A minibinder against ADP-ribose pyrophosphatase, one change at a time

We start with a 65-residue minibinder that lays three strands and part of a helix against its target, an ADP-ribose pyrophosphatase from Phycisphaerales. Every structure and binding effect here is computed, not measured.

The starting design: MDTDTLSELVNDPDLREQAEDIERRARSGEMTILRAFKSGDNLVVLFVVYVGDVEQFDLIVFRIN

The target: MTEESLEIEIIARGILFHEEHVLLCRSLKGGYSYLPGGHVDFGESAQAALRREFLEETGLSVRVLACALIHENVFRQAGRLRHEFNVVFHVEHVGPPNPPGTGPNPVPSLEPKIAFDWVPLASLKSCDVRPSQHAEWLSVTAADVNPRPPVWISTGFDT

Folding the sequences together gives this model.
């Protein structure tokens, strides 16, 4: 299992805010939530991967803004050791306004195993967000969305 | 890792040209390579590109086999 157990997975993720809500992806099987995005392909930049994943999963075109967080995370999922290198960017929606209505407009999923939720920032502490460090960071970065050097953290490495 | 020789690790001609471009732009000051590391068959390069007064962080992955 040299590929899966030894290789670092490079993940680009996006923070999309709207009216005190953040867009999260939810695993329909697992019930947990996470920032939208996906793996970065060979020869593809993280920003390009993020634009591609948003379009593929939600149909939304996004502009990639500042990198907010770089998070190296080692964890077990379903008995498998995972090593993710997450680069997390602020993004903004590019395109026509969502239909008129109350509150954040729904974002349908173009992928059958996931859904998308507009989650109130005030509710993040009660959501099962994975990795949990991203929920904590979302509260901080929502208060200051101005460009700055990304924060770099590593978690899950045992001594 | 020596960031002046990243392209030497990249065998695919199109990807190698991209790596050479990153090296040239880093030497010219158009960008700064923050970190480069290998993971399996991947070479991961983190960098900042300067576009006018704006700093843009990005990352690209190359295959090295």
């Amino acid at each position: 299992m040299t590929e899966e157990s030894l290789e670092i997975e490079i993940i680009a993720r996006g923070i999309l805010f709207h009216e005190e809500h953040v867009l999260l992806c939810r695993s329909l099987k697992g019930g947990y939530s996470y920032l939208p995005g996906g793996h970065v392909d060979f020869g593809e930049s993280a920003q390009a991967a993020l634009r591609r994943e948003f379009l593929e999963e939600t149909g939304l075109s996004v502009r990639v803004l500042a990198c907010a967080l770089i998070h190296e995370n080692v964890f077990r999922q379903a008995g498998r050791l995972r090593h993710e290198f997450n680069v997390v960017f602020h993004v903004e929606h590019v395109g026509p306004p969502n239909p008129p209505g109350t509150g954040p407009n729904p974002v349908p999923s173009l992928e059958p195993k996931i859904a998308f939720d507009w989650v109130p920032l005030a509710s993040l502490k009660s959501c099962d967000v994975r990795p949990s460090q991203h929920a904590e960071w979302l509260s901080v970065t929502a208060a200051d969305v101005n460009p700055r050097p990304p924060v770099w953290i590593s978690t899950g490495f045992d001594t | 890792m020596d960031t002046d020789t990243l392209s030497e690790l990249v065998n695919d001609p199109d990807l190698r040209e991209q790596a050479e471009d990153i090296e040239r732009r880093a030497r010219s000051g158009e960008m700064t390579i923050l970190r480069a590391f290998k993971s399996g068959d991947n070479l991961v390069v983190l960098f900042v590109v300067y576009v006018g007064d704006v700093e843009q962080f990005d990352l690209i992955v190359f295959r090295i086999n």

The binder's third strand makes backbone hydrogen bonds with target G43, A46 and Q47. Side chains from all three strands cover a hydrophobic surface that includes target I8, I10, F85 and W152, while several binder residues, one of them from the first helix, gather around target F42 in a loop.

Our first change is L59W. Binder L59, in the third strand, touches target I10, A46 and F85, and its backbone bonds with that of A46. What follows for predicted binding is severe impairment. The variant cannot be placed reliably on the target, probably because tryptophan is too large for the space leucine fills.

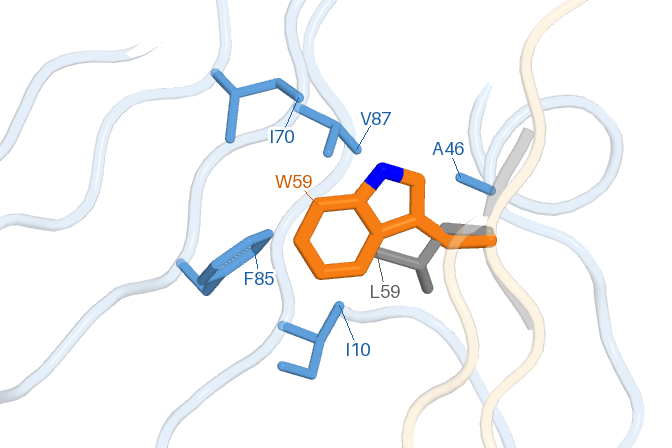
L59W laid onto the earlier design's pose, with the old side chain in gray, the new one in orange, and target I10, A46, I70, F85 and V87 in blue. Here and below, any dashes link polar atoms that lie close in one sampled model; the discussion ignores those that don't recur across predictions.

Next comes R35W, in the first strand, where the binder's arginine lies against target W152. This mutant should bind about as well as the running best, which is still the starting design. The tryptophan also meets W152, and binder L59 picks up target V87, but an aromatic partner seems to offer nothing extra. A tie is not carried forward.

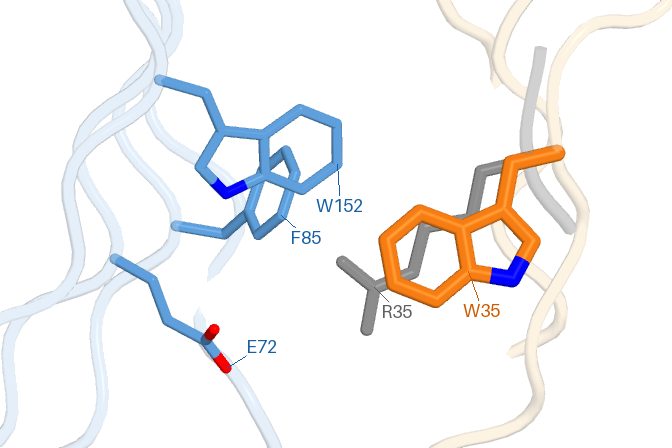
R35W beside target E72, F85 and W152.

Now take V61E. Binder V61, in the third strand, sits among target I10, V40 and F42. The predicted consequence is greatly weakened binding. Glutamate keeps F42 and the backbone bond to target G43 but loses I10 and V40, and binder L15 comes away from F42. A charge is probably unwelcome in this hydrophobic spot.

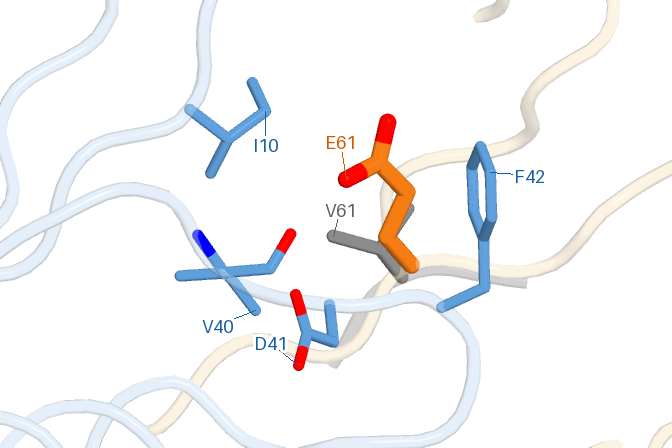
V61E among target I10, V40, D41 and F42.

L46V changes a leucine in the binder's second strand that touches target F85 and W152. The computed effect on binding is roughly neutral. Valine only grazes F85, while binder L59 gains target V40 and V87, which may offset the loss.

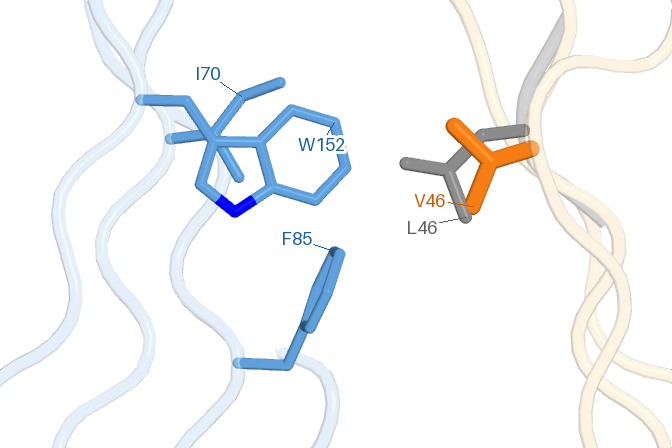
L46V with target I70, F85 and W152.

The binder is next changed by D58E. Its third-strand D58 rests against target Q47 and hydrogen bonds to S45 and to the backbone of A46 and Q47. What follows is a steep fall in predicted binding, with no dependable placement on the target. The charge is the same, so the likely trouble is reach: an extra methylene would push the carboxylate out of position.

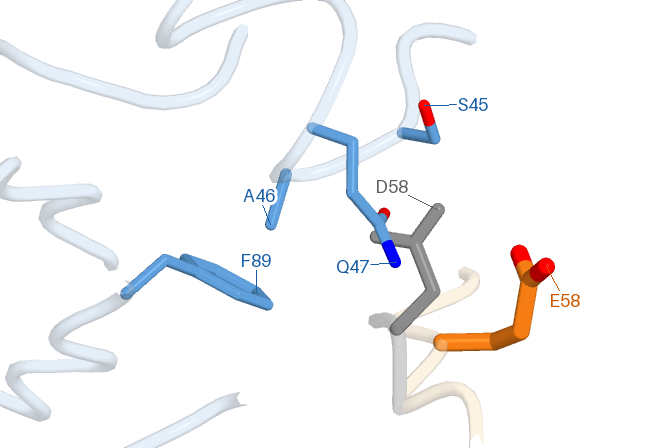
D58E near target S45, A46, Q47 and F89.

With L46I we return to the binder leucine beside target F85 and W152. This mutant should bind much as the running best does. Isoleucine holds F85 but not W152, and binder L59 again gains target V87. The exact aliphatic shape seems to matter little here, and leucine stays.

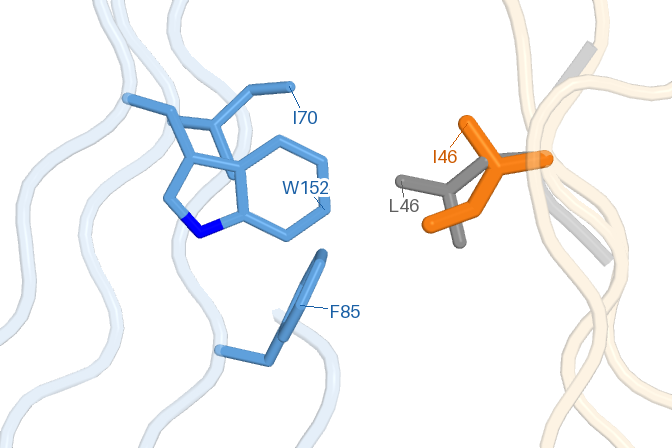
L46I alongside target I70, F85 and W152.

F37V replaces a ring in the binder's first strand that touches target I8 and F85. The modelled consequence is weakened binding. Valine finds no lasting contact, and the losses spread: binder S39 and N42 lose their hydrogen bonds to the target's I8 backbone and E7, and binder V61 loses target V40. The ring may help seat its neighbors.

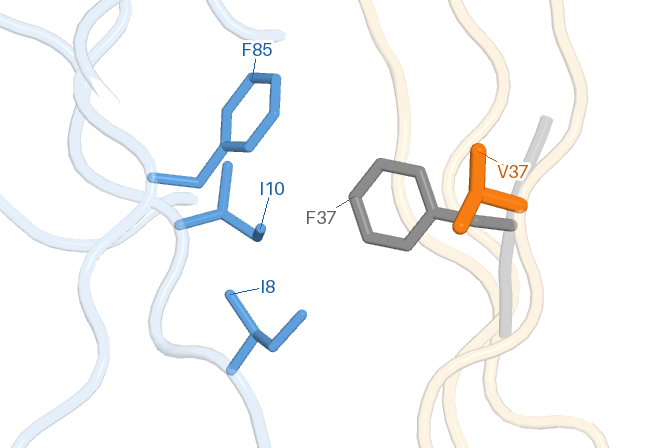
F37V with target I8, I10 and F85.

L59F revisits the binder leucine that meets target I10, A46 and F85. Its effect on predicted binding is strongly detrimental. No convincing complex emerges, which suggests that even a single aromatic ring fits this space poorly.

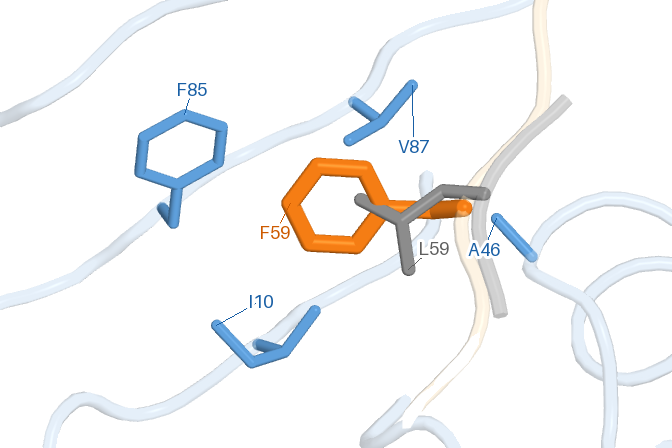
L59F among target I10, A46, F85 and V87.

The binder is then changed by L59P, at the same leucine, whose backbone pairs with target A46. What follows for computed binding is drastic impairment, and the binder's position is again uncertain. Proline has no amide hydrogen to donate and distorts strands, so it probably disrupts that pairing.

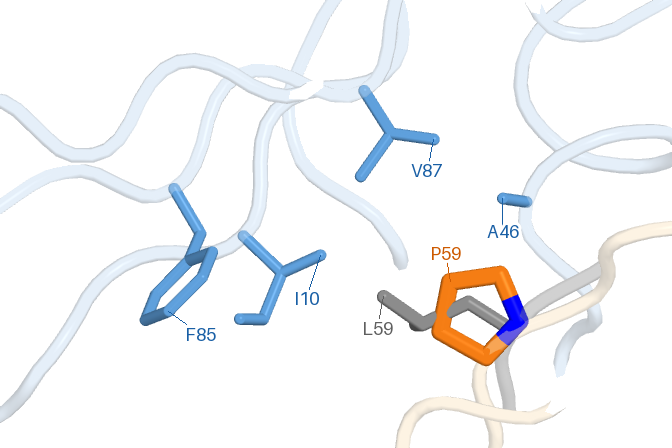
L59P with target I10, A46, F85 and V87.

We move to the first helix for L15T, where the binder's leucine leans on target F42. The mutant should bind about as avidly as the running best. Threonine only brushes F42. Binder F37 gains target I10 and binder L46 gains target I70, while binder N42 loses target F42 and binder I60 loses target G43 and E44. These shifts may simply cancel.

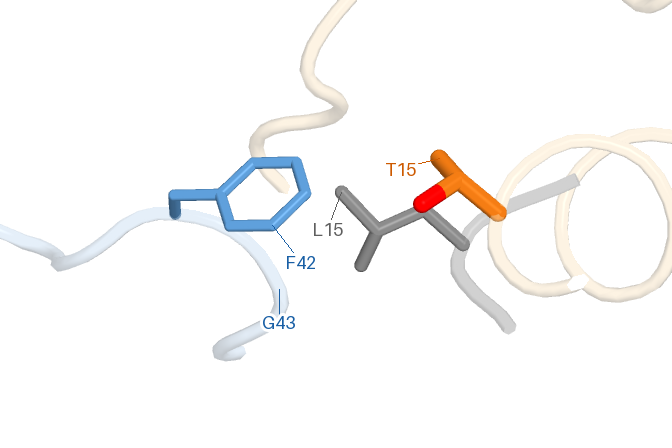
L15T beside target F42 and G43.

R63K alters another neighbor of target F42, an arginine in the binder's third strand. The predicted consequence is strengthened binding, and this variant becomes the running best. Lysine keeps the positive charge and lies against F42 as arginine does, so the contacts do not explain the gain.

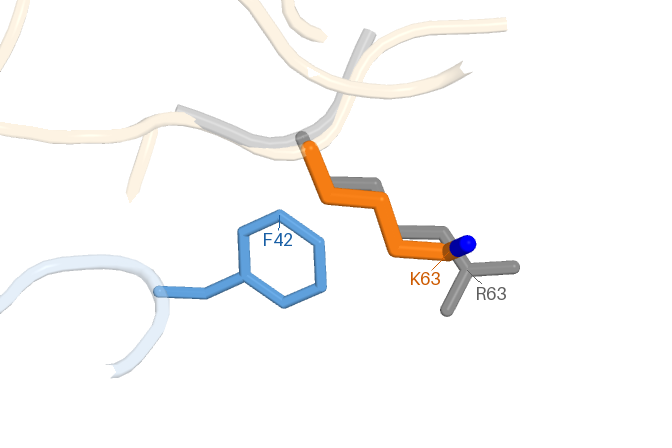
R63K next to target F42.

With K63 in place, D58E comes up again, at the binder aspartate bonded to target S45, A46 and Q47. The effect on modelled binding is once more highly detrimental. The variant has no trustworthy position on the target, which supports the idea that side-chain length matters here.

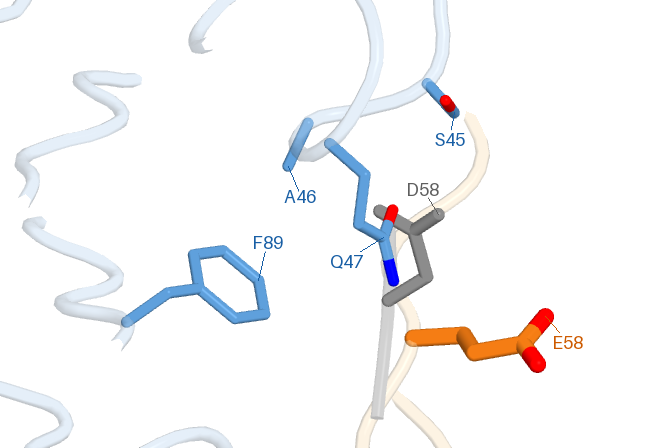
D58E with target S45, A46, Q47 and F89.

Now the binder is changed by L15Q, at the helix leucine touching target F42. What follows for predicted binding is enhancement, and Q15 joins K63 in the running best. Glutamine reaches both F42 and G43 of the target, binder Q18 gains a hydrogen bond to the G43 backbone, and binder R35 renews its contact with target W152. Binder N42 and L46 let go of target F42 and F85, respectively. A long polar side chain may settle the helix against this loop in a way that leucine and the shorter threonine do not.

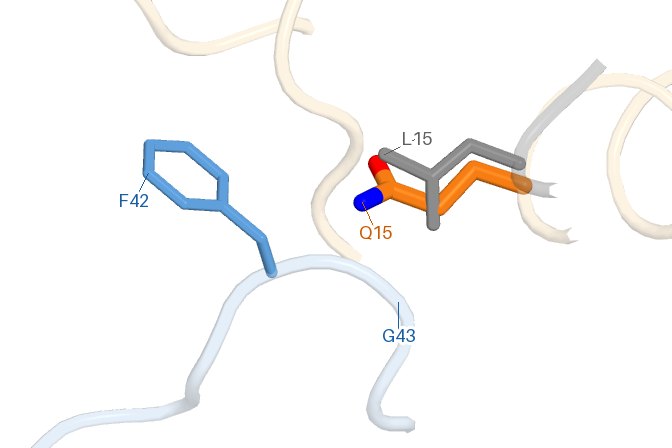
L15Q with target F42 and G43.

The next round tries L59I. In the running best, binder L59 touches target I10 and F85. This mutant should bind less avidly. Isoleucine keeps F85 and the backbone bond to target A46 but trades I10 for V87. Binder N42 regains target F42, and binder R35 loses target W152. The two side chains are the same size, so branching nearer the backbone probably makes a poorer fit.

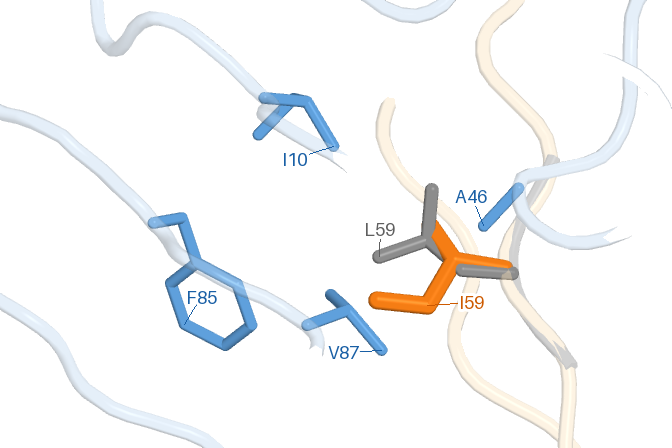
L59I among target I10, A46, F85 and V87.

F37Y adds a hydroxyl to the binder ring that meets target I8 and F85. The computed consequence is sharply weakened binding. Tyrosine keeps F85 but loses I8, although binder N42, L46 and L59 gain target F42, F85 and V87, respectively. The hydroxyl may be costly to fit against a nonpolar surface, whatever is gained elsewhere.

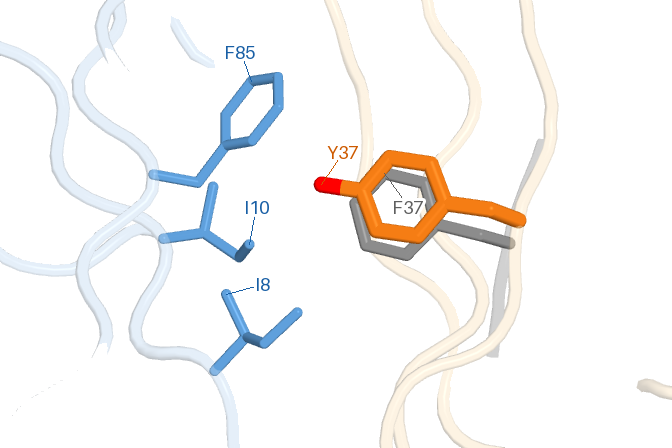
F37Y beside target I8, I10 and F85.

N42H replaces the binder's second-strand asparagine, which hydrogen bonds to target E7. The expected effect on binding is about neutral, so asparagine stays. Histidine gives up that bond and rests on target F42, apparently an even exchange.

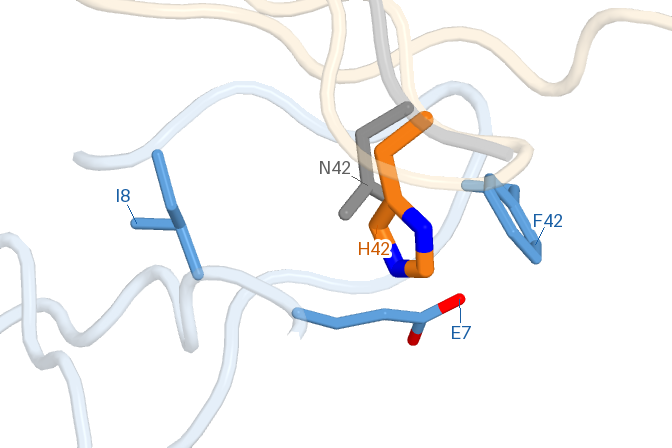
N42H near target E7, I8 and F42.

Then the binder is changed by F57V. This third-strand phenylalanine now touches target C67 and P150, and its backbone bonds to target Q47. What follows for predicted binding is no net effect, and the change is not kept. Valine preserves all these contacts, suggesting that the ring is dispensable.

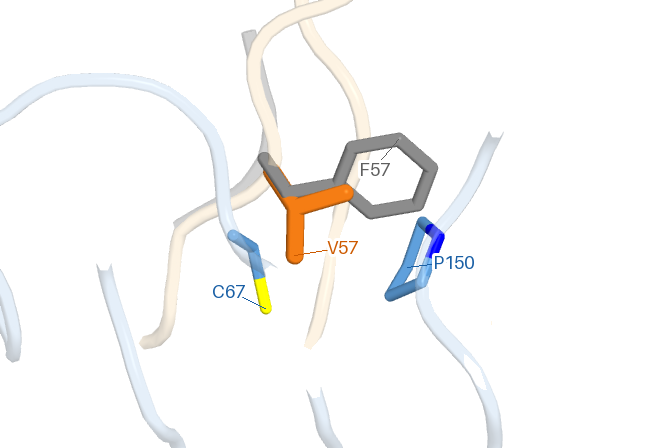
F57V with target C67 and P150.

The best design overall is therefore L15Q+R63K. It is predicted to bind far better than the start, and its interface is modelled with confidence.

Its sequence: MDTDTLSELVNDPDQREQAEDIERRARSGEMTILRAFKSGDNLVVLFVVYVGDVEQFDLIVFKIN

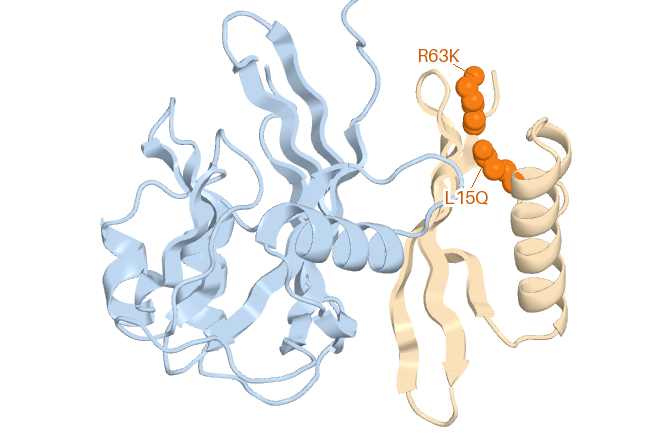
The whole final complex, with the target in pale blue, the binder in pale orange, and the side chains of L15Q+R63K as orange spheres.

So what does this target want from a binder? The predictions favor a strand bonded through its backbone to target G43, A46 and Q47, with closely fitted side chains. That means aspartate at binder position 58 for the target's S45 to Q47 stretch, leucine at 59 against target I10 and F85, and nonpolar valine at 61 among target I10, V40 and F42. In the first strand they favor phenylalanine at 37, spanning target I8 and F85. These positions appear to carry the interface, and the changes to avoid are a longer acid at 58, aromatics, proline or isoleucine at 59, a negative charge at 61, and valine or tyrosine at 37.

Binder positions 35, 42, 46 and 57 tolerate the replacements tried. The predicted gains come from around the target's F42 and G43 loop, where glutamine is favored at binder position 15 and lysine at 63.